# Mutations in a nanobody against FAM136A

The site on FAM136A posed a problem of mixed chemistry. Its helices placed hydrophobic side chains among amides and charged groups, so a binder had to cover greasy surface without leaving the neighboring polar groups short of partners.

Target sequence: MAEEQQNRLQNAIDTMVKSLERDNIRKMQGKMFRCSAQCCEDNGASMQQVHHCIERCHTPLAQAQSLVTNELERFQNRLARCTMHCNDKAKDSFDSGSKEAQVKAQLEGCVIKCAEEHMNLIPSMTKKLKDALAQADK

Starting nanobody: DVQLVESGGGLVQPGGSLRLSCAASESISNFALMAWYRQGPGEQRELVAVILGGILIKYADSVKGRFTISRDNAKNMVYLLMSNLRPEDTAVYYCNRLFFGPWGQGTQVTVSS

Predicted complex (target, then binder):
Amino acid sequence: MAEEQQNRLQNAIDTMVKSLERDNIRKMQGKMFRCSAQCCEDNGASMQQVHHCIERCHTPLAQAQSLVTNELERFQNRLARCTMHCNDKAKDSFDSGSKEAQVKAQLEGCVIKCAEEHMNLIPSMTKKLKDALAQADK
Amino acid sequence: DVQLVESGGGLVQPGGSLRLSCAASESISNFALMAWYRQGPGEQRELVAVILGGILIKYADSVKGRFTISRDNAKNMVYLLMSNLRPEDTAVYYCNRLFFGPWGQGTQVTVSS
């Protein structure tokens, strides 16, 4: 039960990331390669100048990498806090004398709710990321 | 269900190196992200390294420059090469496809003299 919901959440995040790569990051990667190729066309540039030129071409993609990974880390931390609260509540119930089967059911239900609540955040997170990636691509 | 099995941990002296391995029960080429996490005694599980497909990699600041994540899709393996190990790297290390369980048993890394 809880494993099913966690797998669904992982699959939904995976789908979101694949969408961001296909629709936004891939285009930025293409621009980076074209930019880098132009750096190599200056026959008068030193090796160091060409390297520096290529490094500048990477800046938008590096920003995109940070945007996506930072948001995913923030999402994970929120979910981790939610499931830790579930564990604390289950421990409190066990310490108060609740039966093991009841405590296990309570914990599982709590974790399922954490997964469902975070599943509901994915559409707004996707929009936030696409908007941010589009702005970085300007 | 995809099963992920960690291995390669052990006892090592400060400054030493280890390579952790993560074996998957099905093709990892279908996953957008693969990651390594670690959990020290009494601590929360923390992200150590992430690899997205073929090009995007991020490391925790505490391991940057010392750890290298890689993946071999043909062998269904993800690796974490750890070098210049410190006592604070002591933890159980886990791999996962993204963020959330199910978690394997992990592999213990202990750095002490």
């Amino acid at each position: 039960m809880a494993e099913e919901q966690q797998n669904r959440l992982q699959n939904a995040i995976d789908t979101m990331v694949k969408s961001l790569e296909r629709d936004n990051i891939r285009k930025m990667q293409g621009k980076m390669f074209r930019c880098s190729a132009q750096c190599c066309e200056d026959n008068g540039a030193s090796m160091q100048q060409v390297h520096h030129c290529i490094e500048r071409c990477h800046t938008p993609l590096a920003q995109a990498q940070s945007l996506v990974t930072n948001e995913l880390e923030r999402f994970q931390n929120r979910l981790a806090r939610c499931t830790m609260h579930c564990n604390d509540k289950a421990k409190d119930s066990f310490d108060s004398g609740s039966k093991e089967a009841q405590v296990k059911a309570q914990l599982e239900g709590c974790v399922i709710k954490c997964a469902e609540e975070h599943m509901n955040l994915i559409p707004s997170m996707t929009k936030k990321l696409k908007d941010a990636l589009a702005q970085a691509d300007k | 269900d995809v099963q992920l099995v960690e291995s390669g941990g052990g006892l090592v002296q400060p400054g030493g190196s280890l390579r952790l391995s993560c074996a998957a029960s099905e093709s990892i080429s279908n996953f957008a992200l693969m990651a390594w996490y670690r959990q020290g005694p009494g601590e929360q599980r923390e992200l150590v390294a992430v690899i997205l497909g073929g090009i995007l990699i991020k490391y925790a600041d505490s391991v940057k420059g010392r750890f290298t994540i890689s993946r071999d899709n043909a062998k269904n393996m993800v690796y974490l090469l750890m070098s210049n190990l410190r006592p604070e790297d002591t933890a159980v290390y886990y791999c996962n496809r993204l963020f959330f369980g199910p978690w394997g048993q992990g592999t213990q890394v202990t750095v002490s003299s």

All structures and binding outcomes below were computed predictions, with nothing measured. Residues are numbered sequentially along each chain, without an antibody numbering scheme. A script chose the mutations, all in the nanobody, and each variant was compared with its parent, the best design up to that point.

## Gly101 to Met

Gly101, in CDR3, made a backbone hydrogen bond to target Gln10. The predicted affinity of the Met variant came out about even with the parent's, and the parent stayed. Met101 found no steady contact, and nanobody Phe100 lost its own backbone bond to Gln10. A new salt bridge from nanobody Arg97 to target Asp14 may have offset those losses.

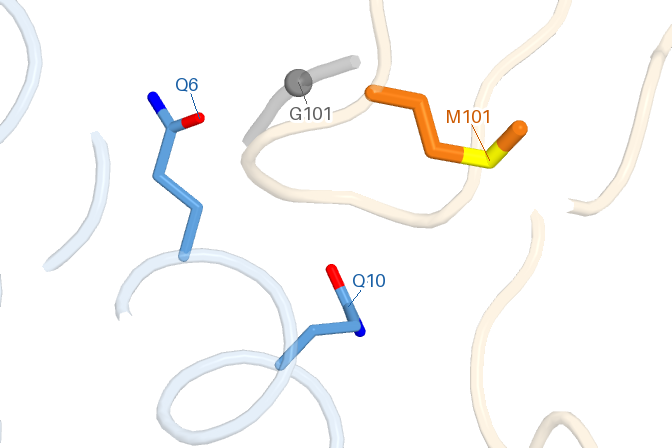
Gly101 to Met near target Gln6 and Gln10, with the old side chain in gray, the new one in orange and target residues in blue. Throughout, dashed lines are the polar contacts of just the one model drawn; only those that persist from model to model count as bonds in the text.

## Lys58 to His

Lys58, in CDR2, lay against target Thr69 and hydrogen-bonded to Asn70. The His variant was predicted to bind worse and was dropped. It could not be placed reliably on the target. Histidine is shorter and mostly neutral, so it plausibly could not replace lysine's long, charged arm.

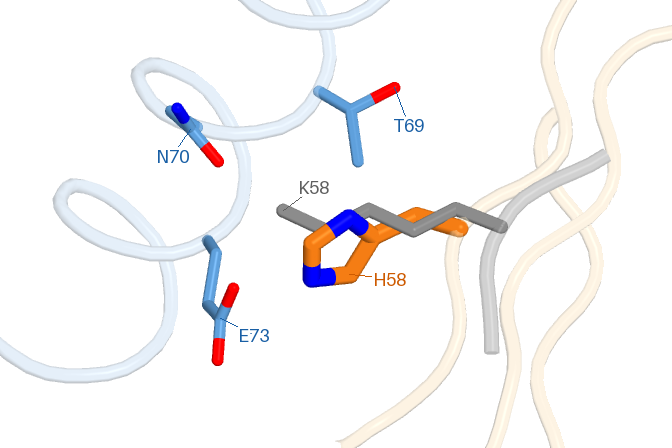
Lys58 to His, with target Thr69, Asn70 and Glu73.

## Phe31 to Val

Phe31, in CDR1, only grazed target Asp14. Valine was expected to leave binding essentially unchanged and was not kept. It merely brushed target Asp14 and Lys18, suggesting that neither side chain contributed much in this pose.

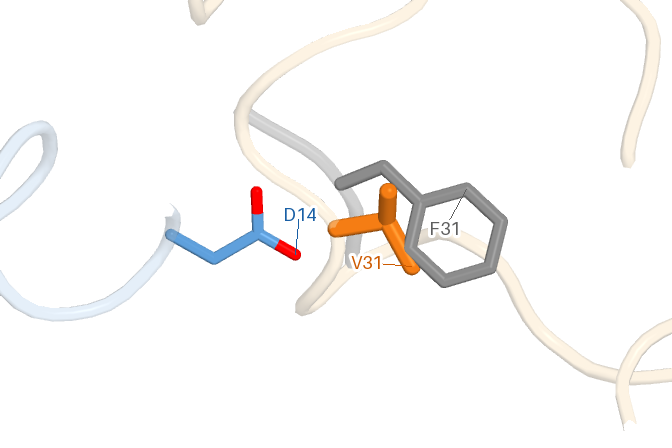
Phe31 to Val beside target Asp14.

## Phe100 to Ser

Phe100, in CDR3, rested on target Leu9, Phe75 and Leu79, and its backbone bonded to Gln10. Against the parent, the Ser variant came out level in predicted affinity, so Phe stayed. Serine preserved the backbone bond but gave up the hydrophobic contacts. Compensation may have come from nanobody Ile55 meeting target Ile25 and from the salt bridge between nanobody Arg97 and target Asp14.

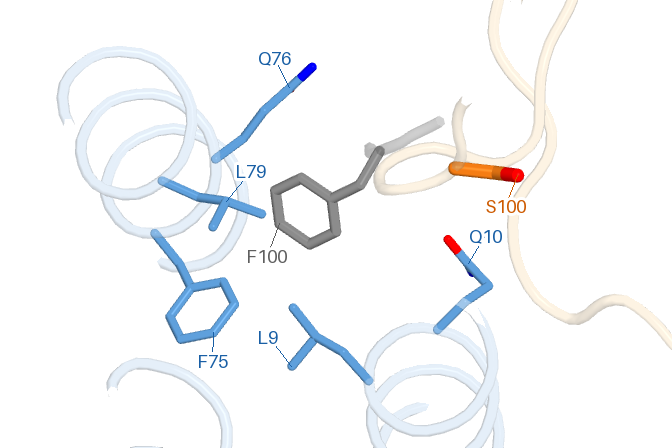
Phe100 to Ser, with target Leu9, Gln10, Phe75 and Leu79.

## Leu52 to Ile

Leu52, in CDR2, touched target Val17. The Ile variant bound better in the model and became the parent. Ile52 reached target Leu72 as well as Val17, so moving the branch toward the backbone probably suited this hydrophobic patch. CDR3 also adjusted: Arg97 paired with target Asp14, Leu98 met target Gln76, and Phe99 left target Leu72 for Ala80.

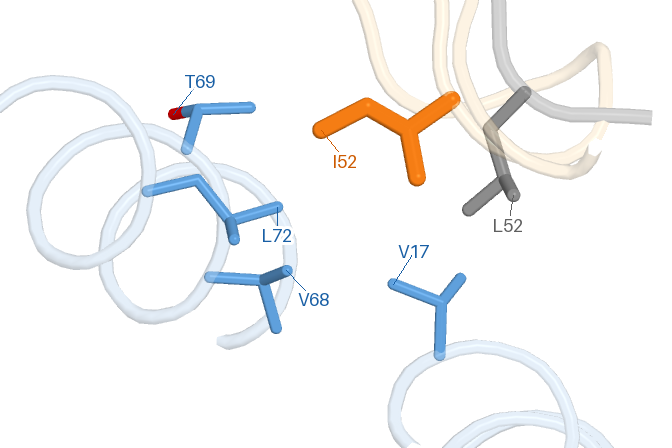
Leu52 to Ile, with target Val17, Val68, Thr69 and Leu72.

## Phe99 to Tyr

In the new parent, Phe99 of CDR3 sat against target Ala80 and Met84. The prediction was that tyrosine left binding about where it was, and the parent stayed. Tyr99 contacted target Gln76 and Ala80. The retained aromatic ring apparently served equally well, and the hydroxyl found no hydrogen bond to the target.

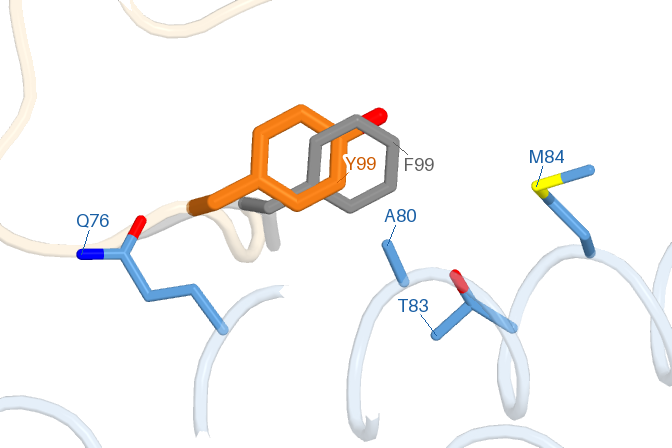
Phe99 to Tyr, with target Gln76, Ala80 and Met84.

## Phe99 to Leu

This mutation replaced the same ring, lying on target Ala80 and Met84, with a branched aliphatic group. The variant's computed affinity fell behind the parent's, and it was discarded. Leu99 touched only target Gln76, and framework Gln44 also lost target Met84. Leucine probably lacked the reach and flat face to cover this stretch of helix.

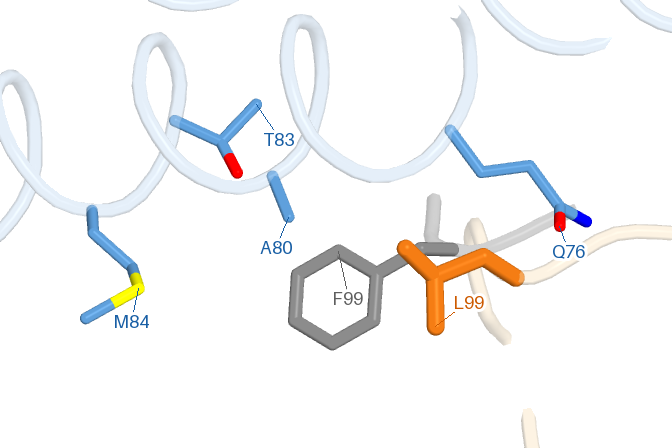
Phe99 to Leu, with target Gln76, Ala80 and Met84.

## Phe100 to Val

In this parent, Phe100 was surrounded by target Gln6, Leu9, Leu79, Thr83, Val111 and Ala115. The Val variant was predicted to bind less well and was not kept. Valine held on to just Gln6 and Leu79 of the target. Lost packing was a likely cause, but size alone could not explain it, since serine had been tolerated in the earlier parent.

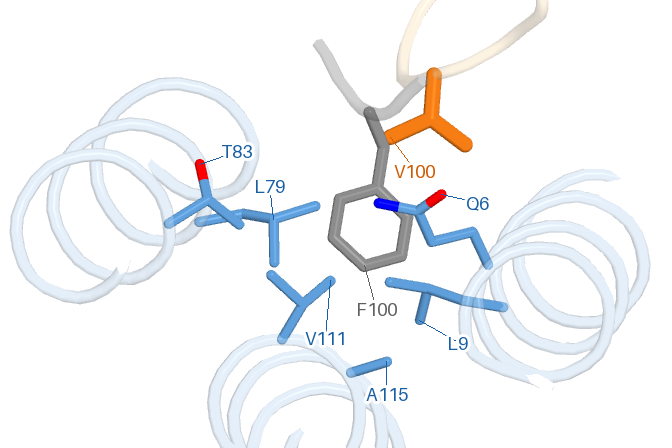
Phe100 to Val, with target Gln6, Leu9, Leu79, Thr83, Val111 and Ala115.

## Lys58 to Glu and Pro102 to Leu

Lys58 now formed a salt bridge with target Glu73, in addition to its contacts with Thr69 and Asn70. Pro102, in CDR3, made only glancing contact with target Gln6. Together the mutations were expected to weaken binding greatly, and both were dropped. No dependable pose emerged. A carboxylate facing target Glu73 would be repelled, although losing the proline's backbone constraint could also have mattered.

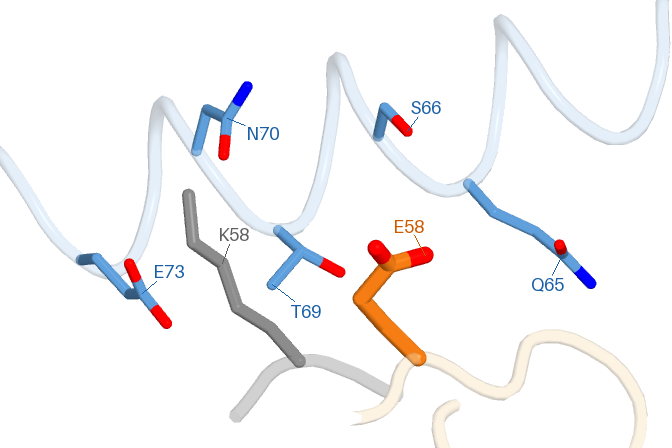
Lys58 to Glu, with target Thr69, Asn70 and Glu73.

## Lys58 to Phe

Here Lys58 alone was changed, at its position beside target Thr69, Asn70 and Glu73. Predicted affinity came out far behind the parent's, so Lys stayed. The placement of the nanobody was again uncertain. A phenyl ring can supply neither the hydrogen bond nor the salt bridge, and all the replacements tried here were consistent with a need for a flexible, positive side chain.

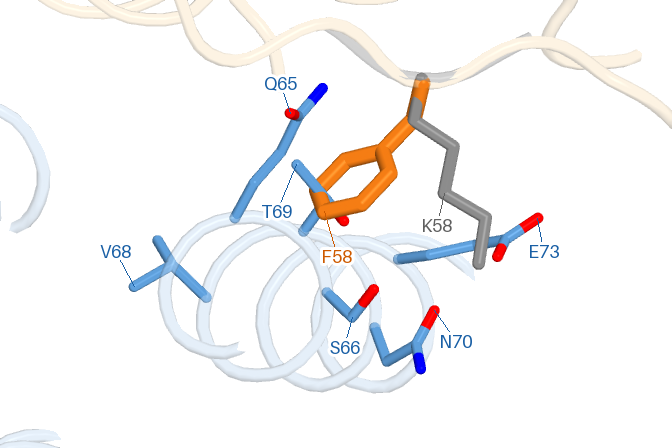
Lys58 to Phe, laid onto the parent's pose, with target Thr69, Asn70 and Glu73.

## Leu56 to Met

Leu56, in CDR2, leaned on target Gln65 and Val68. The Met variant bound more tightly in the model and became the parent. Its partners were unchanged, so the contacts did not explain the gain. An unbranched, flexible side chain may simply have fitted the surface more comfortably.

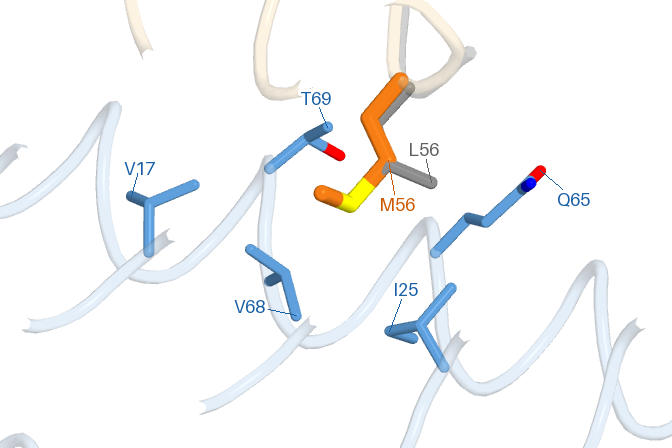
Leu56 to Met, with target Gln65 and Val68.

## Ile55 to Glu and Phe100 to Arg

Ile55, in CDR2, skimmed target Ile25, Gln29 and Gln65, while Phe100 contacted target Gln6, Leu9, Leu79, Thr83 and Ala115. The pair was predicted to strengthen binding, and both mutations were carried forward. Glu55 stayed at the margin, near target Gln29. Arg100 lay along target Gln6 and Gln10 and hydrogen-bonded to Asn7 and Gln10. Its guanidinium group suited these amides and plausibly made up for the lost hydrophobic contacts, but neither mutation was tested alone.

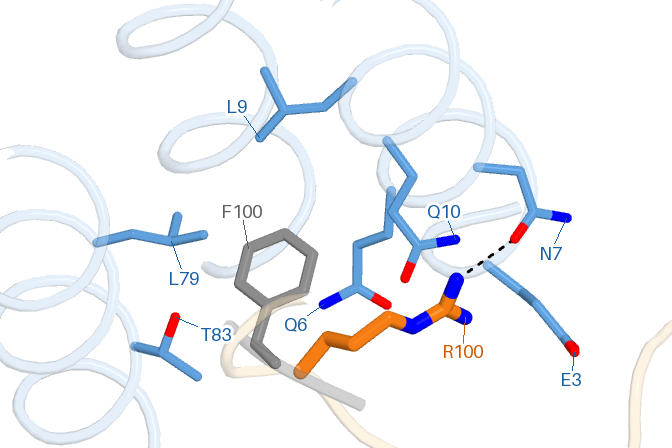
Phe100 to Arg, with target Gln6, Asn7, Leu9, Gln10 and Leu79.

## Phe31 to Tyr, Leu98 to Arg and Gly101 to Ser

Phe31 and Gly101 made only light contact with target Asp14 and Gln6, respectively. Leu98, in CDR3, nestled among target Leu9, Gln10, Gln76 and Leu79. The variant's computed affinity came out far below the parent's, and none of the mutations was kept. Tyr31 remained peripheral and Ser101 hydrogen-bonded to target Gln6. Arg98 retained only target Gln76, which lost its hydrogen bond to framework Tyr37. Putting a charge into a partly hydrophobic groove was the likeliest cause, though it was not isolated.

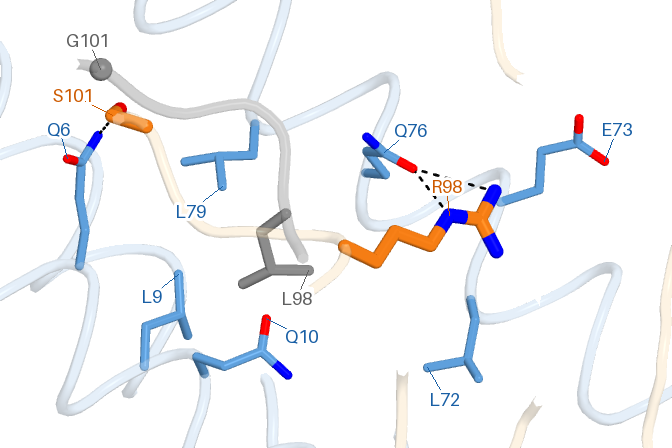
Leu98 to Arg and Gly101 to Ser, with target Gln6, Leu9, Gln10, Gln76 and Leu79.

## Gly101 to Met alongside Arg100

Gly101, now next to Arg100, scarcely touched target Gln6. The Met variant was predicted to bind worse than this parent and was dropped. Met101 made a backbone hydrogen bond to target Gln6 and reached Asn87 and Leu107. These added contacts did not account for the decline, which might have reflected a cost of replacing a flexible glycine in this particular loop.

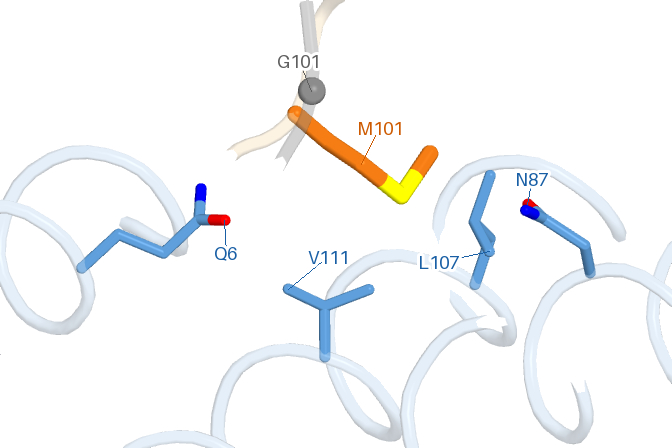
Gly101 to Met, with target Gln6, Asn87, Leu107 and Val111.

## Phe99 to His

Phe99 now covered target Ala80, Thr83 and Met84. Histidine was expected to weaken binding, and the parent stayed. His99 still touched target Ala80 and Met84 and formed a hydrogen bond to Thr83. In this pose, that bond may not have repaid the cost of burying a more polar ring.

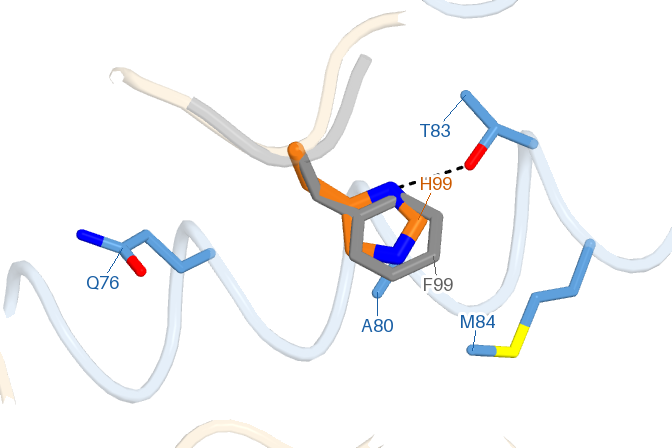
Phe99 to His, with target Ala80, Thr83 and Met84.

## Arg97 to Ser

Arg97, in CDR3, ran along target Gln10 and formed a salt bridge with Asp14. In predicted affinity the Ser variant trailed the parent by a wide margin, and it was discarded. Serine hardly reached target Gln10, the salt bridge was gone, and neighboring Leu98 came away from target Leu9, Gln10 and Leu79. The arginine therefore seemed both to pair a charge and to hold the loop in place.

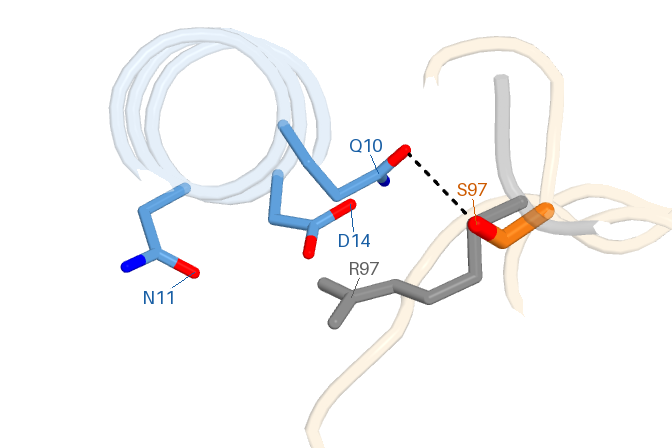
Arg97 to Ser, with target Gln10, Asn11 and Asp14.

## Asn30 to Glu, Phe99 to His and Gly101 to Met

Asn30, in CDR1, made a backbone hydrogen bond to target Lys18. Phe99 lay on target Ala80, Thr83 and Met84, and Gly101 grazed target Gln6. The combined variant bound better in the model and became the parent. Glu30 had no stable partner, but nanobody Phe31 settled onto target Asp14, Val17 and Lys18 as Ala32 withdrew. His99 contacted target Gln76 and Ala80. Met101 reached target Met1, Thr83, Leu107 and Val111, with a backbone bond to Gln6.

His99 and Met101 had each lowered predicted affinity alone in the same parent. The gain could have come from the two accommodating each other, from the CDR1 rearrangement, or from both.

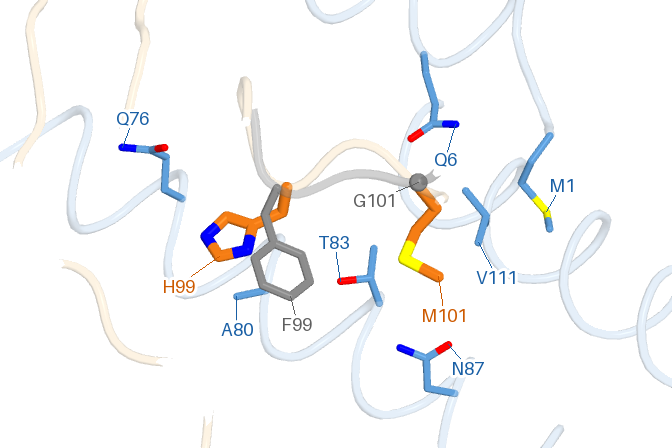
Phe99 to His and Gly101 to Met, with target Met1, Gln6, Gln76, Ala80, Thr83 and Val111.

## Ala32 to Gly, Arg97 to Tyr and Arg100 to Lys

Ala32, in CDR1, only brushed target Asp14. Arg97 held target Gln10 and Asp14, and Arg100 touched target Gln6 and hydrogen-bonded to Asn7 and Gln10. These mutations were predicted to weaken binding sharply, and none was kept. Gly32 remained marginal. Tyr97 preserved the contacts with target Gln10 but not the salt bridge, and Lys100 lay against target Gln6 and Gln10 without hydrogen bonds. The missing polar interactions probably mattered, although their separate costs were unresolved.

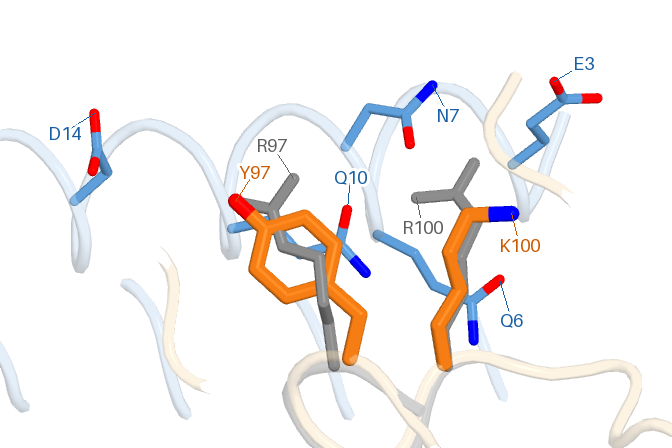
Arg97 to Tyr and Arg100 to Lys, with target Gln6, Asn7, Gln10 and Asp14.

## The final design

The best design carried Asn30 to Glu, Leu52 to Ile, Ile55 to Glu, Leu56 to Met, Phe99 to His, Phe100 to Arg and Gly101 to Met. It was predicted to bind far better than the starting nanobody, and its interface was modeled with confidence.

Final nanobody: DVQLVESGGGLVQPGGSLRLSCAASESISEFALMAWYRQGPGEQRELVAVIIGGEMIKYADSVKGRFTISRDNAKNMVYLLMSNLRPEDTAVYYCNRLHRMPWGQGTQVTVSS

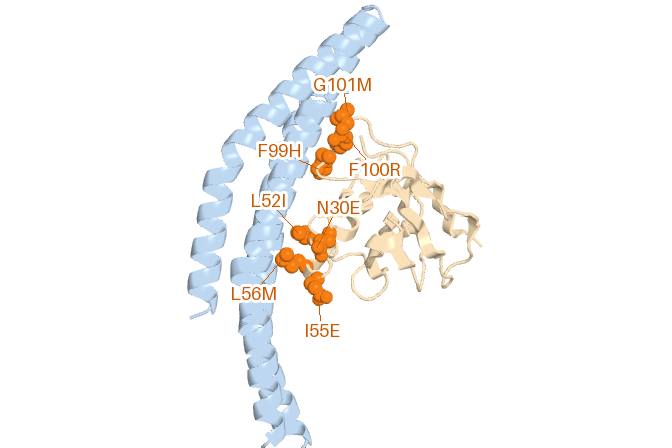
The final complex, with the target in pale blue, the nanobody in pale orange and the mutated side chains as orange spheres.

## What the predictions favored

The predictions favored long, positive nanobody side chains at the target's polar patches: Lys58 at target Asn70 and Glu73, Arg97 at target Gln10 and Asp14, and Arg100, introduced with Glu55, at target Asn7 and Gln10. Between these they favored aliphatic packing, with Ile52 on target Val17 and Leu72, Met56 on target Gln65 and Val68, and Leu98 in the groove by target Ile13 and Phe75.

Nanobody position 99 did best with a ring near target Ala80. His99, and Met101 reaching toward target Leu107 and Val111, were favored only when combined with each other and Glu30, so a mutation's value depended on its surroundings. The changes to avoid were removing the positive charge at 58 or 97, placing Leu at 99 or Val at 100, and probably burying a charge at 98.